Designing an antibody against an AraC-family transcriptional regulator

The target is a bacterial AraC-family transcriptional regulator, or possibly one domain of it: MNVNQETLEKISTMSGTKLKNLFKEKYGQSITEYTQGKRMNVAETLLLNTKLPIKEIAQSVGYSSHSKFSIYYKRYKGKLPSEVRNLTCDHHNLNCDCSD

The starting binder is an antibody Fv: VH: EVQLQESGPSLVKPSQTLSLTCSVTGDSVTDDLWSWIRKFPGNKLEYMGYINAPGNTYYHPSLKSRISITRDTSKNQYYLQLNSVTTEDTATYYCARRSGDYWGQGTSVTVSS VL: DIVLTQSPATLSVTPGDSVSLSCRASQSVKRLLHWYQQKSHESPRLLIKYAKTLESGIPSRFSGSGSGTDFTLSINSVETEDFGMYFCQQNLGNPLTFGGGTKLEIK

Here is the predicted structure of the unmutated complex.
């Protein structure tokens, strides 16, 4: 979901408190929630199309905590990262992330 | 244990709005993704849409703009509203967590004059 | 939309037989395919998630296999409580779609 240009221009002239209230009023979610949704979409693409460890995916989309990433991913997508990956640890791959 | 239970009318007239409630226990409607799914006569299942934890919704394209999924976090319930129903909307309606790891018992809805 | 085609439409067996149910996707769904059982007058029940992961509480005689476009649900030694409808569902993309079902019935 992209914020339209007219809304961005209004946002650029507002105080932080007004900005948060207007954004939530117009889009039905906080600015943080909107950004997290985009991060979860990128994370899902990586989960489906790469073999990157889940920890590395979490870090690449801005989460230092693997467990916090998994909680937020579930909240947005209704799936755990490990469930999407359908974890099968290969004992020959020491970088395999088998847990959420 | 997560439990879901549908409630609402069993008979709706064409052109009216179908309104269903899903009551959730054992989990919170703000903590996961919650779906509506229906089964037509003849055993065809259709995924209708969802509301997720932050409150974003998804709707099946064939239901266009006549569907609405909302929730009441204080009651731990979420709702289906389907406007302008026809006999083609006659089905058993289920609420479900995620894509279906838990299902309600289903409620049979007939659209008839 | 991703179309799921289940075969056979009906499978008649005697308790104790081992059976396989097929689900084919019109395009790759990777491993994001789930299997549900629905008995007469009951709600669907998740059996297998992500092609082959057995849901908690489901008997080990059920198993799933496959990836991409071809998937199989297997029941080793069918029991009388296993008769009913079986549906596959893909969860790769919206709209989520279901197969048309396979009816498992007593011979």
């Amino acid at each position: 979901m992209n914020v339209n240009q007219e809304t961005l221009e209004k946002i650029s002239t507002m105080s932080g408190t007004k900005l948060k209230n207007l954004f939530k009023e117009k889009y039905g979610q906080s600015i943080t929630e909107y950004t997290q949704g985009k991060r979860m979409n990128v994370a899902e693409t990586l989960l489906l199309n790469t073999k990157l460890p889940i920890k590395e995916i979490a870090q690449s989309v801005g989460y230092s905590s693997h467990s916090k990433f998994s909680i937020y991913y579930k909240r947005y997508k209704g799936k755990l990262p490990s469930e999407v990956r359908n974890l099968t640890c290969d004992h020959h791959n020491l970088n395999c992330d088998c847990s959420d | 244990e997560v439990q879901l239970q549908e409630s609402g009318p069993s008979l709706v007239k064409p052109s009216q709005t179908l309104s269903l409630t899903c009551s959730v226990t054992g989990d919170s409607v703000t903590d996961d993704l919650w779906s509506w799914i229906r089964k037509f006569p003849g055993n065809k299942l259709e995924y209708m849409g969802y509301i997720n934890a932050p409150g974003n919704t998804y709707y099946h394209p064939s239901l266009k703009s006549r569907i609405s999924i909302t929730r009441d976090t204080s009651k731990n319930q979420y709702y289906l509203q389907l406007n302008s129903v026809t006999t083609e909307d006659t089905a058993t309606y289920y609420c479900a967590r995620r894509s279906g790891d838990y299902w309600g018992q289903g409620t049979s809805v007939t659209v008839s004059s | 939309d991703i179309v799921l085609t289940q075969s056979p439409a009906t499978l008649s067996v005697t308790p104790g037989d081992s059976v396989s149910l097929s689900c084919r996707a019109s395009q790759s769904v990777k491993r994001l395919l789930h299997w549900y059982q629905q008995k007469s007058h009951e709600s669907p029940r998740l059996l297998i998630k992500y092609a082959k992961t057995l849901e908690s509480g489901i008997p080990s005689r059920f198993s799933g296999s496959g990836s991409g476009t071809d998937f199989t649900l297997s029941i080793n030694s069918v029991e009388t409580e296993d008769f009913g409808m079986y549906f596959c569902q893909q969860n790769l993309g919206n709209p989520l779609t279901f197969g048309g079902g396979t009816k498992l019935e007593i011979k």

The site is mostly helical. The heavy chain meets a basic, aromatic stretch around target K74, R75, Y76 and K77, while the light chain covers target L48, N49, K79 and E83. Numbering runs sequentially along each chain, without an antibody scheme.

All structures and binding effects here are model predictions, so experiments might show something different. Each design is built on, and compared with, the best so far, called the parent sequence.

The first design makes light-chain L32V, replacing a leucine that rests against target L48. Calculations indicate that this strongly disfavors complex formation, so it is dropped. No reliable pose emerges, but valine, shorter and branched nearer the backbone, may fit poorly against L48.

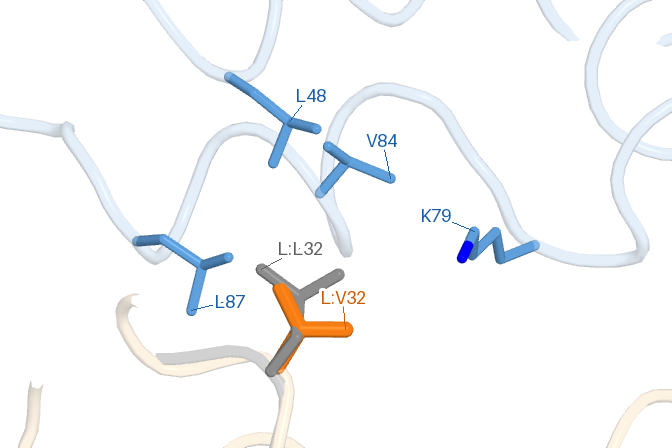
Light-chain L32V, with the old side chain gray, the new one orange, and target L48, K79, V84 and L87 blue. Only one of the repeated predictions is pictured each time, with dashes for its possible hydrogen bonds; only those that persist from model to model count as bonds in the text.

Next come heavy-chain T30S and D31N with light-chain N91R. The old residues make backbone hydrogen bonds to target R75, K74 and K79 respectively, and D31 also forms a salt bridge with R75. Computed binding is much weaker, and the parent sequence stays. Without a dependable structure, the cause remains open.

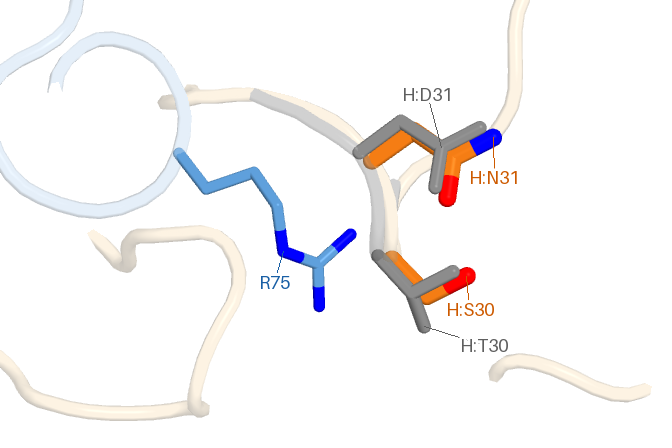
Heavy-chain T30S and D31N near target R75, overlaid on the parent's pose.

Heavy-chain P54F replaces a proline lying against target Y76. It yields a binder predicted to grip more firmly, and becomes the parent sequence. The phenylalanine touches target Y72, R75 and Y76, so its ring plausibly helps here by covering the tyrosines and the arginine's hydrocarbon stem. Elsewhere, light-chain Y50 gains a hydrogen bond to target E83, while heavy-chain T30 loses its bond to R75.

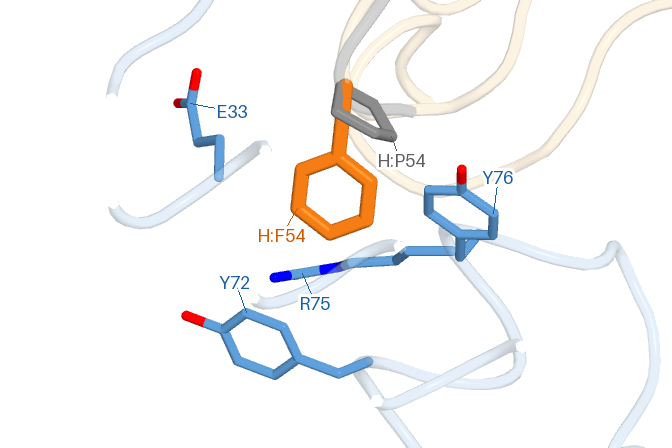
Heavy-chain P54F with target E33, Y72, R75 and Y76.

Heavy-chain D32Y, F54W and R98K alter that phenylalanine, an aspartate paired with target K74, and an arginine lying against target K74 and G78. Predicted affinity stands far below the parent's, so all are discarded. The model cannot place this binder reliably, though lost charge pairing or crowding by larger rings could contribute.

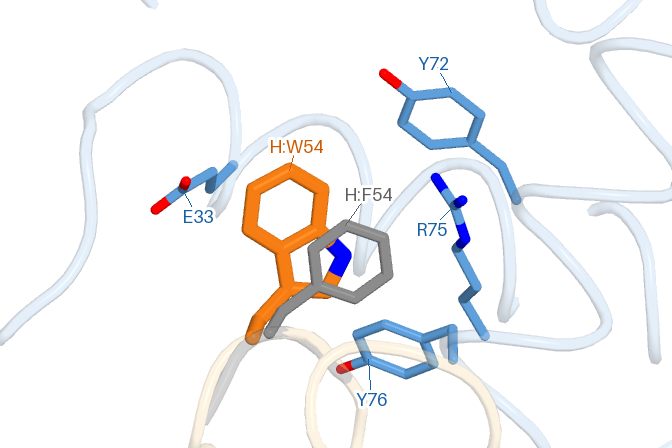
Heavy-chain F54W near target Y72, R75 and Y76, overlaid on the parent's pose.

Another design combines heavy-chain L33M with light-chain L32I, K49R and Y50F. In the parent, L33 touches target K77 and G78, L32 and Y50 touch target L87, and target E83 is grazed by K49 and hydrogen-bonded by Y50. The binder is expected to hold much less tightly and is set aside. Methionine keeps the old contacts and R49 gains a salt bridge to E83, but F50 loses the hydrogen bond and the L87 contact. Light-chain N91 also loses its bond to target K79. These losses may outweigh the gain.

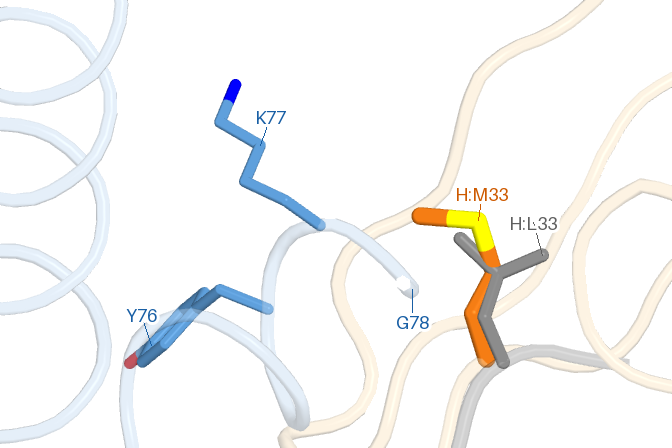
Heavy-chain L33M with target Y76, K77 and G78.

Heavy-chain D32A comes with light-chain Y50I and N91D, replacing residues that bond to target K74, E83 and K79 respectively. The calculations strongly disfavor this complex, and the parent sequence stays. D91 adds a salt bridge to K79, but A32 makes no lasting contact and I50 cannot hydrogen-bond through its side chain. Heavy-chain D31 also loses its bond to K74, so one new charge pair may be insufficient compensation.

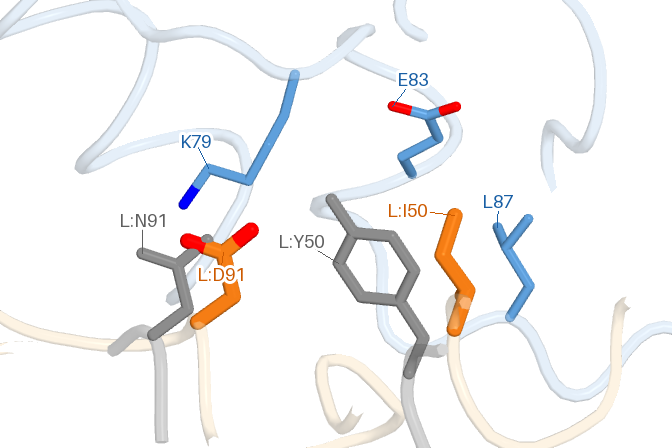
Light-chain Y50I and N91D with target K79, E83 and L87.

Heavy-chain R98L removes an arginine that lies against target K74 and G78, its positive charge close to the lysine's. Computed binding is far weaker, so arginine remains. Leucine makes no steady contact, and heavy-chain D31 and D32 lose their salt bridges to target R75 and K74. Despite the apparent repulsion, arginine may supply packing that keeps the neighboring loop seated.

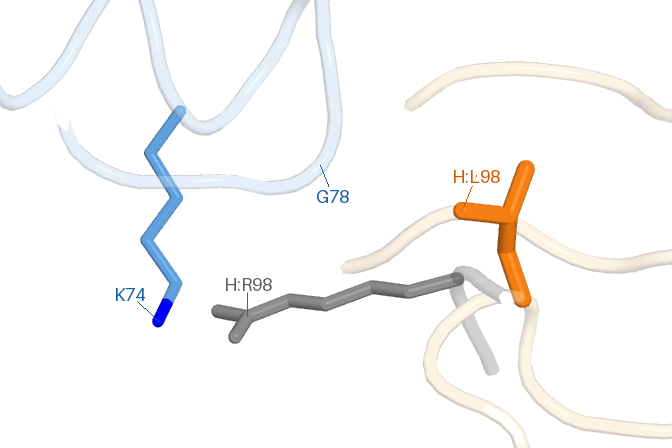
Heavy-chain R98L with target K74 and G78.

The next design joins heavy-chain D31N to light-chain R31N and L92I. The aspartate bonds to target K74 and R75, the arginine touches target L87, and the leucine touches target L48. The resulting binder grips more firmly in the model, and all three changes carry forward. Light-chain N31 hydrogen-bonds to target N86 and the backbone of V84, while I92 only grazes L48. Heavy-chain N31 keeps the backbone bond to K74 but gives up the R75 salt bridge. The new light-chain bonds are a plausible source of the gain, although no change is isolated.

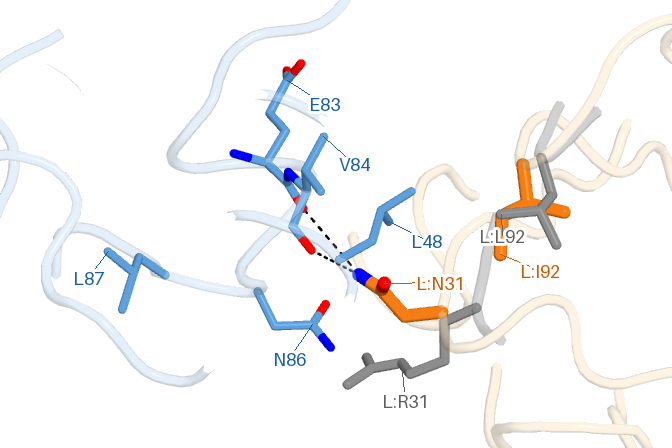
Light-chain R31N and L92I with target L48, V84, N86 and L87.

Heavy-chain T30A, D32Y and F54P now accompany light-chain N91S. T30 and N91 make backbone bonds to target R75 and K79, D32 pairs with target K74, and F54 covers target Y72, R75 and Y76. Predicted affinity falls far below the parent's, and nothing is kept. No trustworthy pose is available to show which change matters.

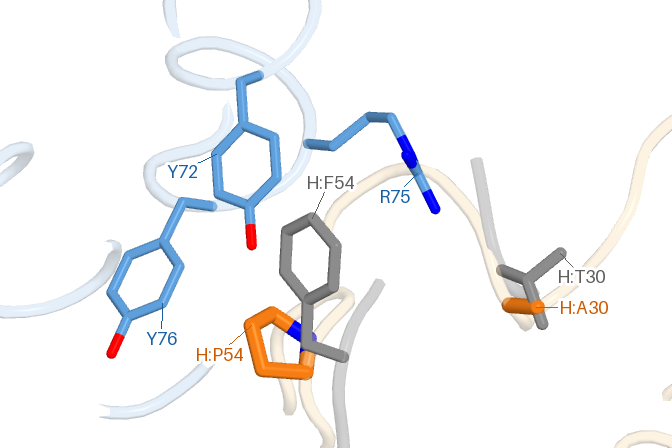
Heavy-chain F54P and T30A near target Y72, R75 and Y76, overlaid on the parent's pose.

Heavy-chain N31Q and A53G are tried with light-chain L32Q and G93D. Beforehand, N31 bonds to target K74, A53 touches and bonds to target R75, L32 rests on target L48, and G93 has no stable partner. This binder is expected to hold more tightly and becomes the parent sequence. Q32 keeps the L48 contact and adds a hydrogen bond to target K79. G53 retains its backbone bond, Q31 only brushes K74 and R75, and D93 remains unengaged. Light-chain K30 and Y50 gain hydrogen bonds to target N49 and N86, while heavy-chain D32 loses its salt bridge. Glutamine's flexible stem and polar tip may suit the space by L48 and K79, but the credit belongs to the combination.

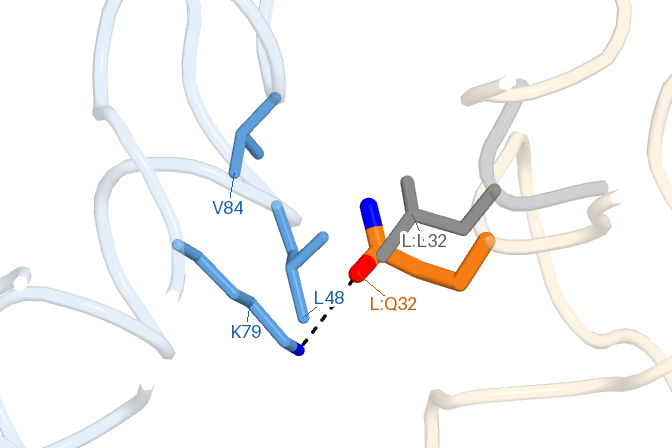
Light-chain L32Q with target L48, K79 and V84.

Heavy-chain T30E, N52A, F54I and R98H follow. T30 and N52 hydrogen-bond to target R75 and Y76, F54 covers the tyrosine patch, and R98 lies against target K74 and G78. Calculations indicate that complex formation is strongly disfavored, so the parent stays. The pose is too uncertain to separate the effects of disturbing these neighboring contacts.

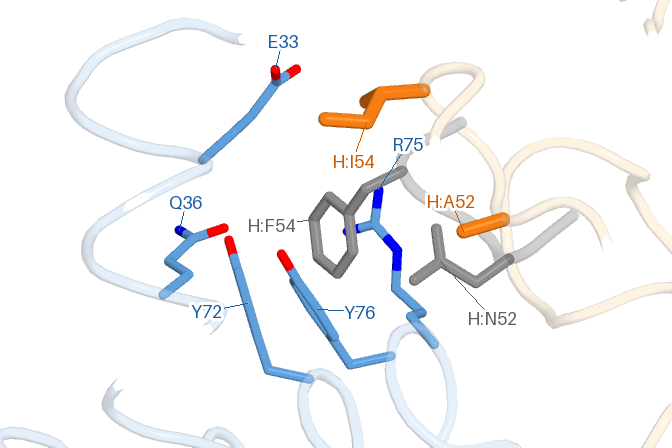
Heavy-chain F54I and N52A near target Y72, R75 and Y76, overlaid on the parent's pose.

Heavy-chain Q31N restores asparagine where glutamine skims target K74 and R75. Computed binding is essentially unaltered, and glutamine is retained. The backbone bond to K74 returns, which suggests it adds little in this setting.

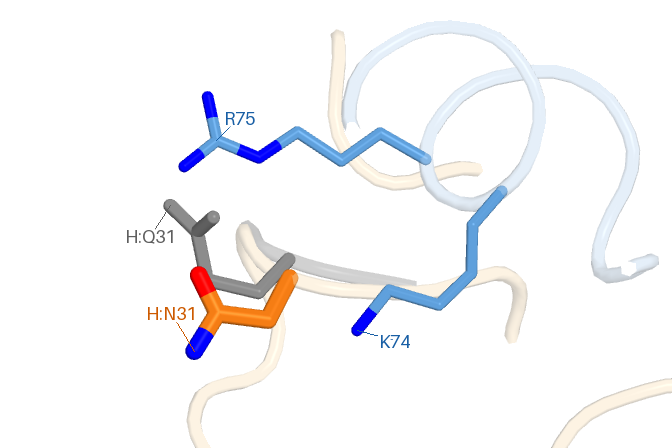
Heavy-chain Q31N with target K74 and R75.

Heavy-chain N52S shortens a residue that rests on target Y76 and hydrogen-bonds to its backbone. The binder is predicted to grip far less firmly, so asparagine stays. There is no reliable structure, but serine may be too short to provide the same bond and packing.

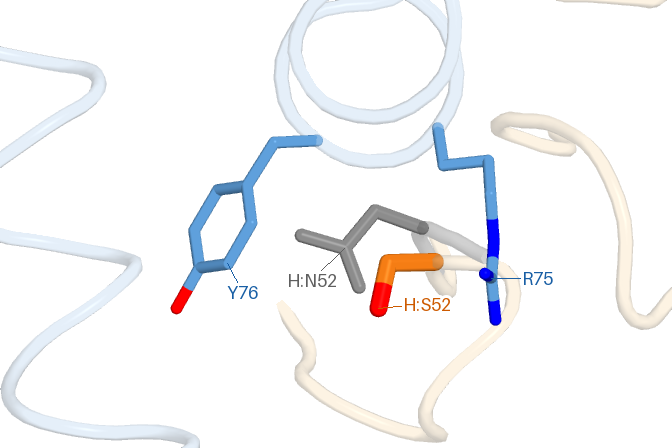
Heavy-chain N52S near target R75 and Y76, overlaid on the parent's pose.

Heavy-chain N56S and R98Q are combined with light-chain N91Q. N56 grazes target Q29 and Y76, R98 touches target K74 and G78, and N91 bonds to target K79. Modelled affinity stands far below the parent's, and the changes are dropped. Q91 keeps its bond, but S56 merely brushes Q29 and Q98 only skims target K77. Heavy-chain N52 also loses hold of Y76. Weakened contacts at heavy-chain 52 and 98 likely matter more than the gains, which include the return of heavy-chain D32's salt bridge.

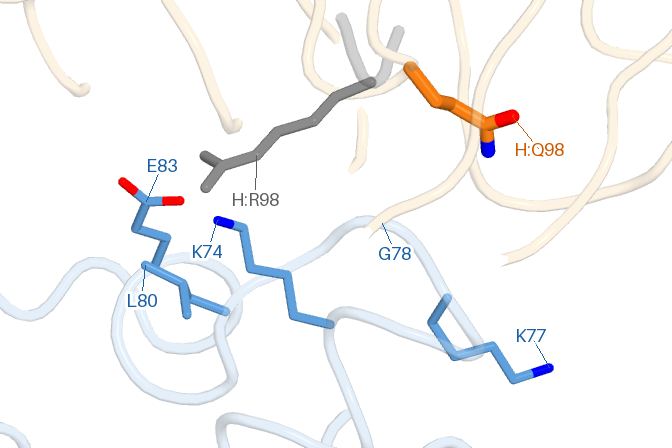
Heavy-chain R98Q with target K74, K77 and G78.

Heavy-chain F54P puts proline back where phenylalanine covers target Y72, R75 and Y76. The binder is expected to hold about as tightly, and the parent keeps phenylalanine. Proline touches target E33, R75 and Y76, while heavy-chain L33 regains target G78 and heavy-chain G53 adds a backbone bond to R75. The ring's earlier advantage apparently depends on context, and the adjacent glycine may now let the loop adjust.

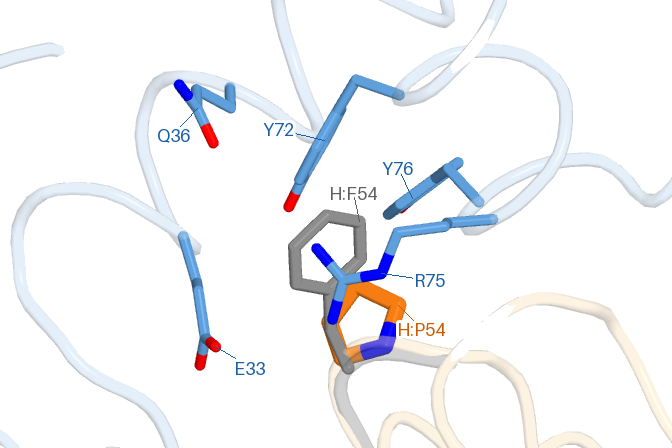
Heavy-chain F54P with target E33, Y72, R75 and Y76.

Light-chain N91A trims a residue whose backbone bonds to target K79. Calculations indicate a roughly neutral effect on complex formation, so the parent stays. Alanine preserves the bond, suggesting that the asparagine side chain is dispensable.

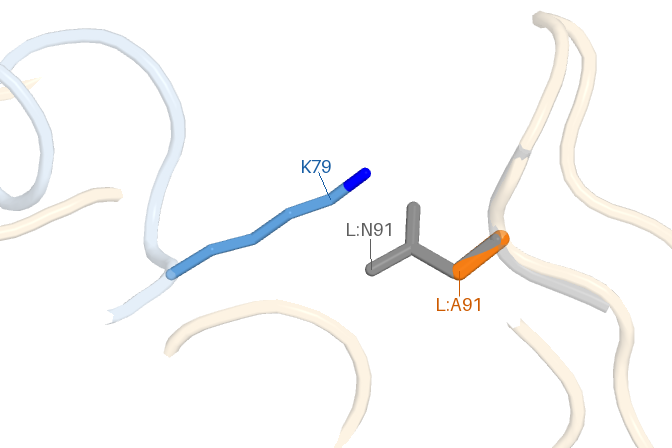
Light-chain N91A with target K79.

The best design overall carries heavy-chain D31Q, A53G and P54F with light-chain R31N, L32Q, L92I and G93D. Its interface is confidently modelled, and it is predicted to bind far better than the start: VH: EVQLQESGPSLVKPSQTLSLTCSVTGDSVTQDLWSWIRKFPGNKLEYMGYINGFGNTYYHPSLKSRISITRDTSKNQYYLQLNSVTTEDTATYYCARRSGDYWGQGTSVTVSS VL: DIVLTQSPATLSVTPGDSVSLSCRASQSVKNQLHWYQQKSHESPRLLIKYAKTLESGIPSRFSGSGSGTDFTLSINSVETEDFGMYFCQQNIDNPLTFGGGTKLEIK

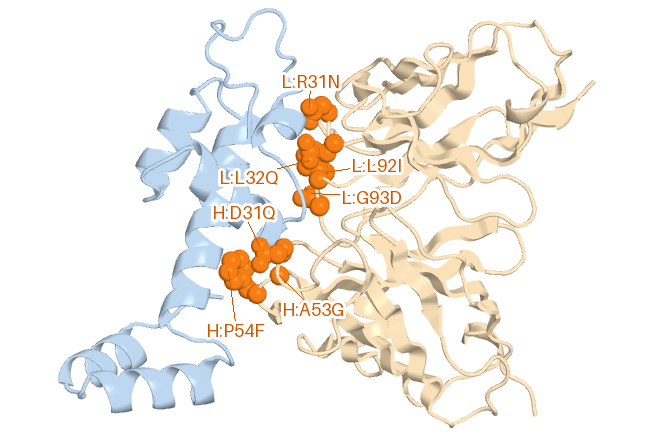
The final complex, with the target pale blue, the binder pale orange, and side chains that differ from the start as orange spheres.

In the heavy chain, the predictions most clearly favor asparagine at 52, reaching the backbone of target Y76, and arginine at 98, lying against target K74 and G78 despite the like charge. Position 54 suits phenylalanine against the target's tyrosines, though proline does about as well in the final background. Position 31 accepts either asparagine or glutamine. Aspartate seems the safer choice at 32, although it is only replaced alongside other changes.

In the light chain, the predictions favor amides at 31 and 32, bonding to target V84, N86 and K79 while preserving contact with L48, and tyrosine at 50 beside target E83. That evidence comes from combined changes. Position 91 works through its backbone and tolerates alanine.

The clearest changes to avoid are serine at heavy-chain 52, leucine at heavy-chain 98 and valine at light-chain 32. Although this surface is highly charged, the predictions appear to favor close packing and well-placed hydrogen bonds over extra salt bridges gained at their expense.